The target was a phage protein from a Saprospiraceae bacterium (possibly a single domain of it): MKEPKLFEKAIDWAKKKGFSNIKANTEDYETPVKFARDGEEDQPFIPDITATRLGSKNYVEIALKTDDTARRVSKWKLLSTLAAMKSGKLFLLAPKGHKAFTVDLIKKHHINATVESI

The starting antibody Fv, with heavy chain (HC) and light chain (LC) each numbered sequentially: VH: QVQLVQSGAEVKKPGASVKVSCKASGYTFTDYDIHWVRQAPGQGLEWMGTINPKDGNTNYAQKFQGRVSMTRDTSTSTVYMELSSLRYEDTAVYYCARLLSIRVLSTGTPLLAYLDYWGQGTLVTVSS VL: QSVLTQPASVSGSPGQSITISCTGTSSDVLRYSSVSWYQQHPGKAPKLMIYEVNNRASGVSSRFSGSKSGNTASLTISGLQAEDEADYYCFSSLSDTSFVFGGGTKLTVL

Modelled complex:
Amino acid sequence: MKEPKLFEKAIDWAKKKGFSNIKANTEDYETPVKFARDGEEDQPFIPDITATRLGSKNYVEIALKTDDTARRVSKWKLLSTLAAMKSGKLFLLAPKGHKAFTVDLIKKHHINATVESI
Amino acid sequence: QVQLVQSGAEVKKPGASVKVSCKASGYTFTDYDIHWVRQAPGQGLEWMGTINPKDGNTNYAQKFQGRVSMTRDTSTSTVYMELSSLRYEDTAVYYCARLLSIRVLSTGTPLLAYLDYWGQGTLVTVSS
Amino acid sequence: QSVLTQPASVSGSPGQSITISCTGTSSDVLRYSSVSWYQQHPGKAPKLMIYEVNNRASGVSSRFSGSKSGNTASLTISGLQAEDEADYYCFSSLSDTSFVFGGGTKLTVL
């Protein structure tokens, strides 16, 4: 579970980048659309934040080095692909101390994403 | 570990029917659709249709509509493909394969789908 | 005739990189669809190599990569080896209930 303060920073980042229709998996926001693999409907992928800009569908994830790496890699590959299908991007927002890990992880797993500090 | 094991090779005459089985193991049988794909000698892969083992719902490629029937037996975790009114051009290797898809949870709309595990294939020869 | 067009054959020498294309016959066929790639050696079942455009299946060499730009998907094999000689197929959904393979590409390693 990610802290509400990290969501506040990420949502502020999205607003400053000109995104609209912001949904977030945190209190006071509409929950983003959930995805599930066949047979794993009780283990859905829930994006941290979704947002639109000029008709594009974008995913914004808070990137922490302490998380379950295998499931996170699976989630980010999915979101990157879904974003590209809608002319959008996956953004990975890394707090202080997490950026280098995140960059290495997406490089190792060939994940098309933009990493930024928050 | 996921396995799909198919029944053995068959030789049939034109006009007959063939029924190929595909037994699944290593996963929850009813959670994944099973697809049938055939390959004539020297030719490419041809999608034939799919069955949802949970409810038995099927969808067939237009080319096979009226000649193909797919069924399942949940008690044995087995899918069957029956092709009737066989012709010489139906000579092929028939594969079953498991579809994995990612769906929008609220609507069930499939977004990403691919055939992650395949059976070994069943040669069906149609010969006089 | 498939709605996914692949070249009939591609060849390369050991150590080279080659690319196999998969293009929709109309501009919308692959634009909003996911693509997967399958390798088939003679007498064997197809094997999933790449799923969701650019994800390698478990146990697949990092020499295999996938990409998609608009209506064209590509499979790239770097550091070509003799064992890569096989047929390669792209696969996509046309609807919730309808699917298609590309016509296949024979890769020859010279």

Every structure and binding effect described here was predicted by computation, not measured.

## Step 1: HC V104→F + LC V53→T

HC V104, in CDR-H3, rested against target V33 and F35, while LC V53, in CDR-L2, only grazed target T81. The pair was predicted to destabilize the complex severely, so the starting design remained the parent sequence. F104 reached the same residues as the valine, and T53 made no lasting contact. The ring may have been too bulky, though either mutation could have been responsible.

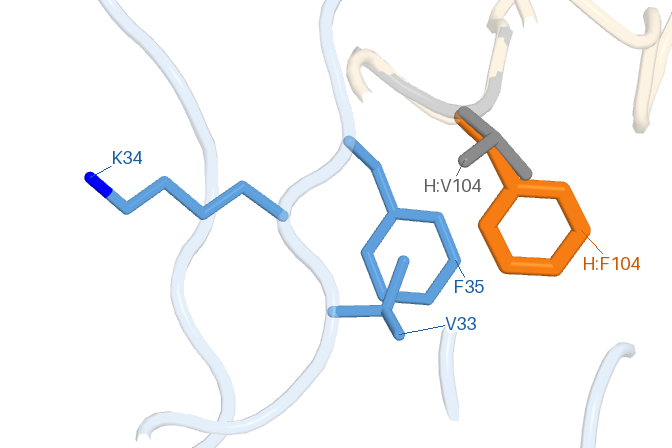
HC V104→F beside target V33, K34 and F35, with the old side chain gray, the new one orange and target residues blue. Throughout, dashed lines are the polar contacts of just the one model drawn; a bond that most other predictions lack is treated as absent in the text.

## Step 2: HC R103→V

HC R103 formed a salt bridge with target D38 and a main-chain hydrogen bond with target A36. Valine here was expected to hurt binding and was dropped. It kept the main-chain bond and touched D38, but could not pair with its charge, and the HC S101 backbone lost its bond to the D38 side chain. The arginine probably both balanced that carboxylate and held it in position.

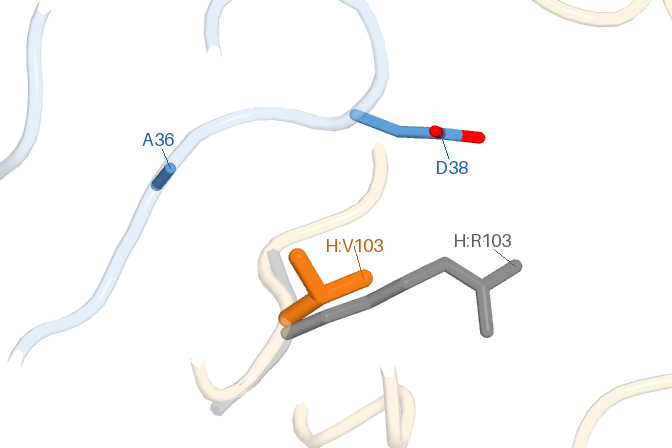
HC R103→V with target A36 and D38.

## Step 3: HC L112→D

HC L112, in CDR-H3, lay against a target helix at L78, T81, L82 and M85. Swapping it for aspartate left predicted binding about the same, and the parent sequence stayed. D112 had no stable contact with the target, while LC E52 gained a salt bridge to target R37. That bridge may have offset the lost packing, or the leucine mattered less than its contacts suggested.

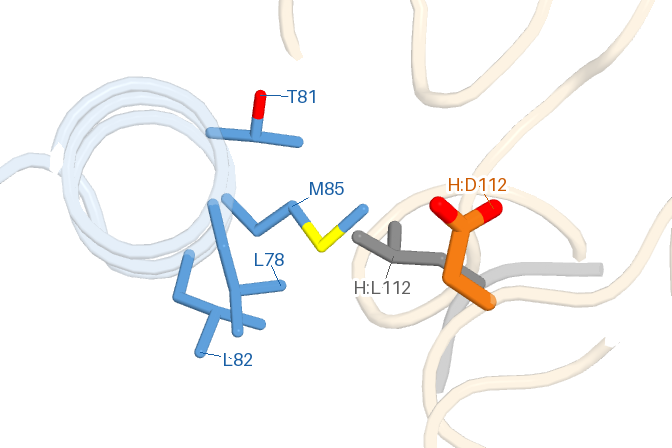
HC L112→D with target L78, T81, L82 and M85.

## Step 4: HC S101→A + HC I102→V

HC S101 hydrogen-bonded to target D38 through its backbone and its hydroxyl, and HC I102 sat against target R37 and L78. Together the mutations were predicted to stabilize the complex, and both entered the parent sequence. A101 retained the backbone bonds, V102 kept the isoleucine's partners, and the salt bridge from LC E52 to target R37 appeared. The hydroxyl seemed dispensable, and smaller side chains may have let the loop settle better.

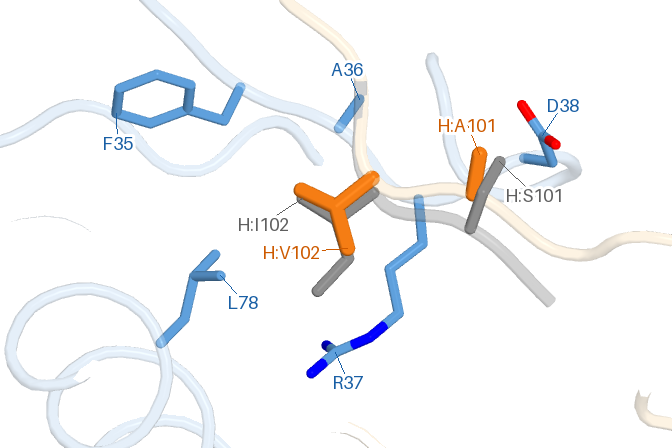
HC S101→A + HC I102→V with target F35, A36, R37, D38 and L78.

## Step 5: HC Y32→R + HC A101→L

HC Y32, in CDR-H1, leaned on target D38 and hydrogen-bonded to its backbone, while HC A101 held D38 through its own backbone. This combination was expected to hurt and was discarded. R32 gained a salt bridge to target E40, but L101 pressed against D38 and lost the bond to its side chain. The LC E52 bridge also disappeared. Crowding around D38 plausibly outweighed the new charge pair.

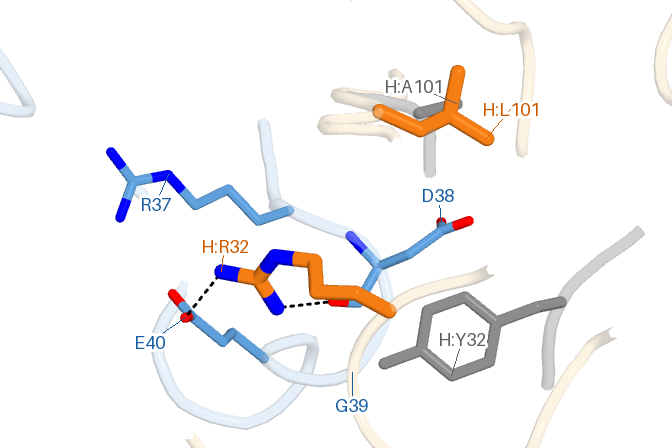
HC Y32→R + HC A101→L with target R37, D38, G39 and E40.

## Step 6: HC L99→N + HC V104→A

HC L99 only brushed target D38, whereas HC V104 covered target V33 and F35. A large destabilization was predicted, and neither mutation was kept. N99 remained marginal, A104 no longer reached V33, and HC Y32 lost its bond to the D38 backbone. Taken with step 1, this suggested that position 104 needed roughly valine's size, although it was never changed alone.

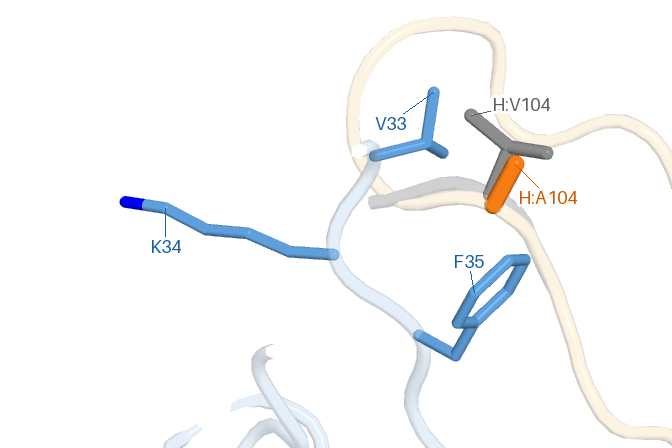
HC V104→A with target V33, K34 and F35.

## Step 7: HC A101→H + LC N55→D

HC A101 made backbone hydrogen bonds with target D38, and LC N55, in CDR-L2, hydrogen-bonded to target K77. The changes were predicted to destabilize the complex, so the parent sequence stood. H101 preserved the backbone bonds, but HC R103 stopped packing against D38. D55 touched K77 without a hydrogen bond or the salt bridge its charge might suggest. Either the histidine's bulk or the lost bond could have been the cost.

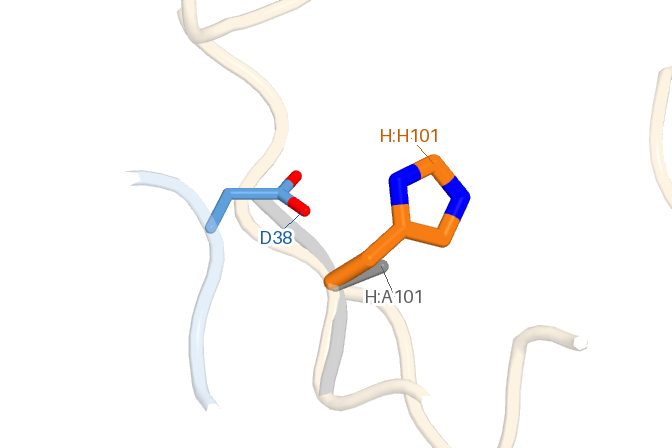
HC A101→H beside target D38.

## Step 8: LC N54→Q

LC N54 had only glancing contact with target K77 and H110. Lengthening it to glutamine was expected neither to help nor to hurt, and it was not retained. Q54 just grazed target T81, consistent with a peripheral position where either amide could stay largely in water.

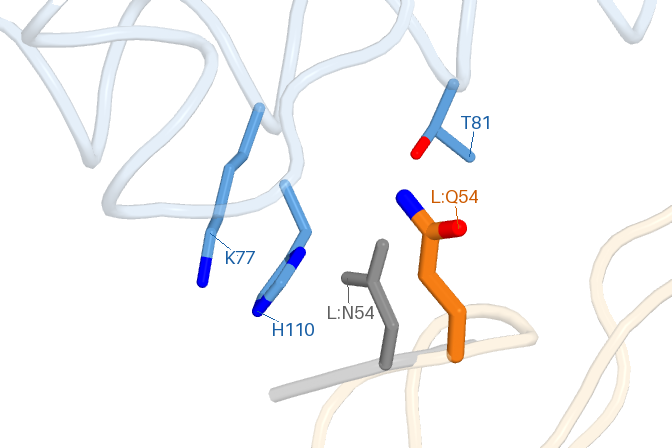
LC N54→Q with target K77, T81 and H110.

## Step 9: HC A101→I

HC A101, whose backbone bonded to target D38, was changed alone this time. Isoleucine was predicted to destabilize the complex and was rejected. Like leucine earlier, it packed against D38 and lost the bond to that side chain. HC Y32 let go of D38, and HC D33 ended up near its like charge. A branched side chain apparently disturbed the arrangement around this target aspartate.

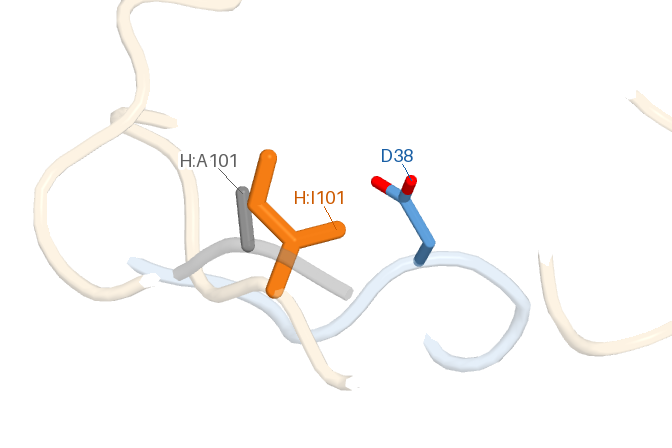
HC A101→I beside target D38.

## Step 10: LC Y32→F + LC S33→D

In CDR-L1, LC Y32 rested on target M85 and LC S33 scarcely reached it. The predicted effect was neutral, leaving the parent sequence unchanged. F32 lost regular contact, while D33 lay against target T81, A84 and M85 and hydrogen-bonded to the M85 backbone. One contact site seemed simply to have replaced another.

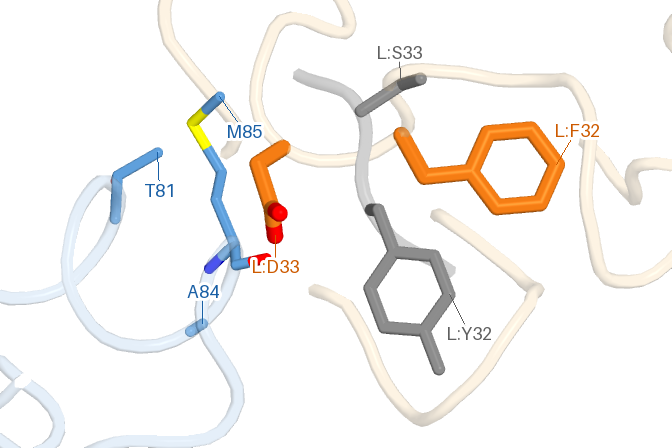
LC Y32→F + LC S33→D with target T81, A84 and M85, the old binder overlaid on the new pose.

## Step 11: LC Y32→F + LC S93→M

LC Y32 contacted target M85, and LC S93, in CDR-L3, had no consistent target partner. These mutations were expected to help, and both were carried forward. F32 stayed on M85, a nonpolar neighbor suited to a plain aromatic ring, while M93 remained off the target. The contacts did not explain the gain, and neither mutation was tested alone.

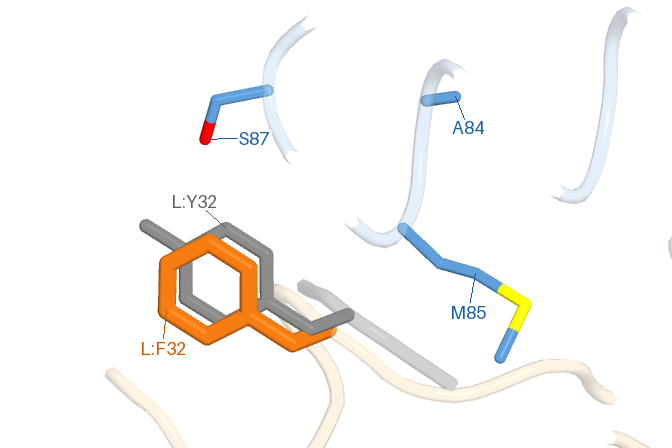
LC Y32→F with target A84, M85 and S87.

## Step 12: HC R103→Y + LC N55→D

HC R103 supplied the salt bridge to target D38, and LC N55 the hydrogen bond to target K77. Replacing both was expected to hurt binding, so they stayed in the parent sequence. Y103 kept the main-chain bond to target A36, lay against A36 and D38, and hydrogen-bonded to target E41. D55 hardly reached K77. As in step 2, losing the charge pair was a likely cause, though LC N55→D may have contributed.

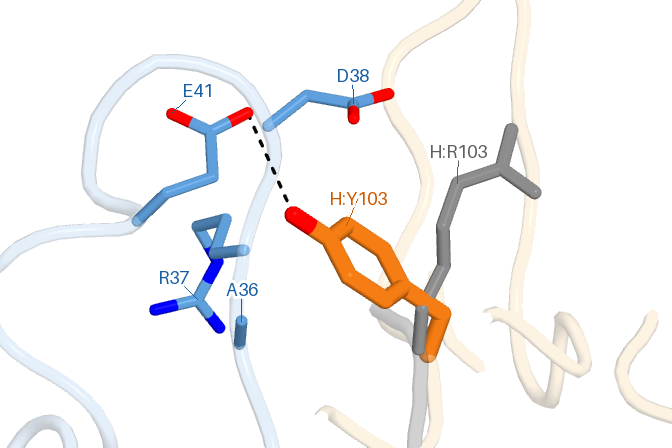
HC R103→Y with target A36, R37, D38 and E41.

## Step 13: HC D31→Y

HC D31, in CDR-H1, touched target G39 and sat near the like charge of target E41. Tyrosine made no appreciable difference to predicted binding and was not adopted. It removed the charge, but gave up G39 and only skimmed target D38. Any relief from repulsion was probably small or cancelled by the lost packing.

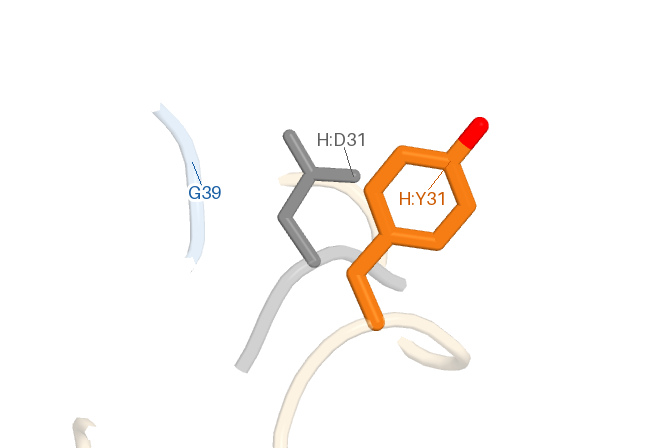
HC D31→Y near target G39.

## Step 14: HC L100→Q

HC L100, in CDR-H3, lay against target R37. Glutamine was predicted to stabilize the complex and became part of the parent sequence. Q100 traded that packing for a hydrogen bond to the target D38 backbone, and HC L112 regained contact with target T81. An amide likely suited this polar stretch better than a hydrocarbon side chain.

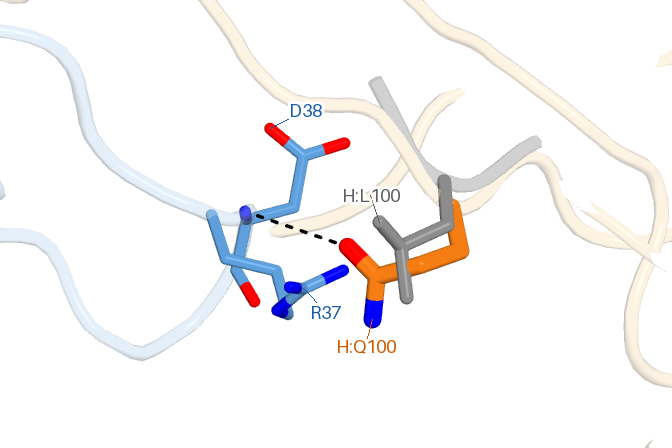
HC L100→Q with target R37 and D38.

## Step 15: HC L99→F + HC A101→G

HC L99 was at the fringe of target D38, and HC A101 bonded to it through the backbone. The pair was expected to hurt and was set aside. F99 stayed marginal and G101 kept the backbone bonds, so the contacts offered no explanation. Glycine may have loosened the loop, or phenylalanine may have fitted poorly within the antibody.

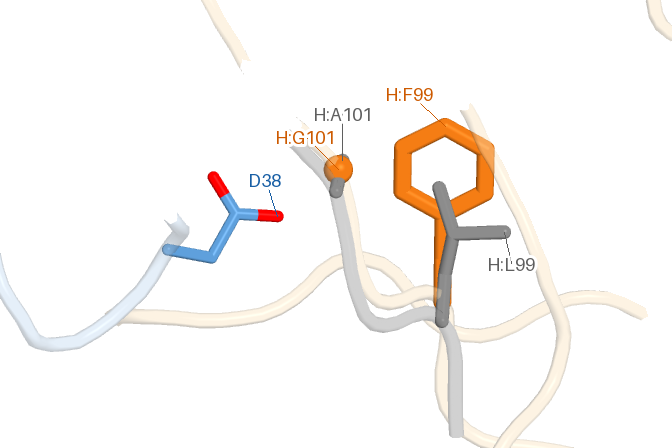
HC L99→F + HC A101→G beside target D38.

## The resulting design

The best design came from step 14 and carried HC L100→Q + HC S101→A + HC I102→V + LC Y32→F + LC S93→M. It was predicted to form a far more stable complex than the starting antibody, with a confidently modelled interface.

Its sequence: VH: QVQLVQSGAEVKKPGASVKVSCKASGYTFTDYDIHWVRQAPGQGLEWMGTINPKDGNTNYAQKFQGRVSMTRDTSTSTVYMELSSLRYEDTAVYYCARLQAVRVLSTGTPLLAYLDYWGQGTLVTVSS VL: QSVLTQPASVSGSPGQSITISCTGTSSDVLRFSSVSWYQQHPGKAPKLMIYEVNNRASGVSSRFSGSKSGNTASLTISGLQAEDEADYYCFSMLSDTSFVFGGGTKLTVL

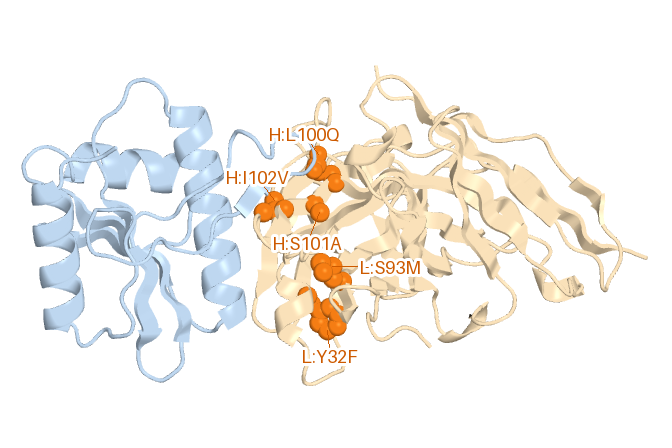
The whole final complex, with the target pale blue, the binder pale orange and side chains that differ from the start as orange spheres.

## What the predictions favor

The predictions favored a CDR-H3 that paired its backbone with target K34, A36 and D38, through HC L105, R103 and A101. Target D38 was the hub, best served by a positive charge at HC 103, an amide at HC 100 and a small side chain, preferably alanine, at HC 101. HC Y32 added a bond to the D38 backbone, and LC E52 paired with target R37.

Nonpolar side chains completed the modelled interface: HC V104 on target V33 and F35, HC V102 on R37 and L78, and HC L111 on F35 and L82. HC L112 covered the target helix but tolerated aspartate, while HC 31 and LC 54 were indifferent to the swaps tried.

The clearest things to avoid were an uncharged residue at HC 103 and branched bulk at HC 101. The predictions also argued against resizing HC V104, replacing HC L99, glycine at HC 101 and aspartate at LC 55, though those warnings came only from paired mutations.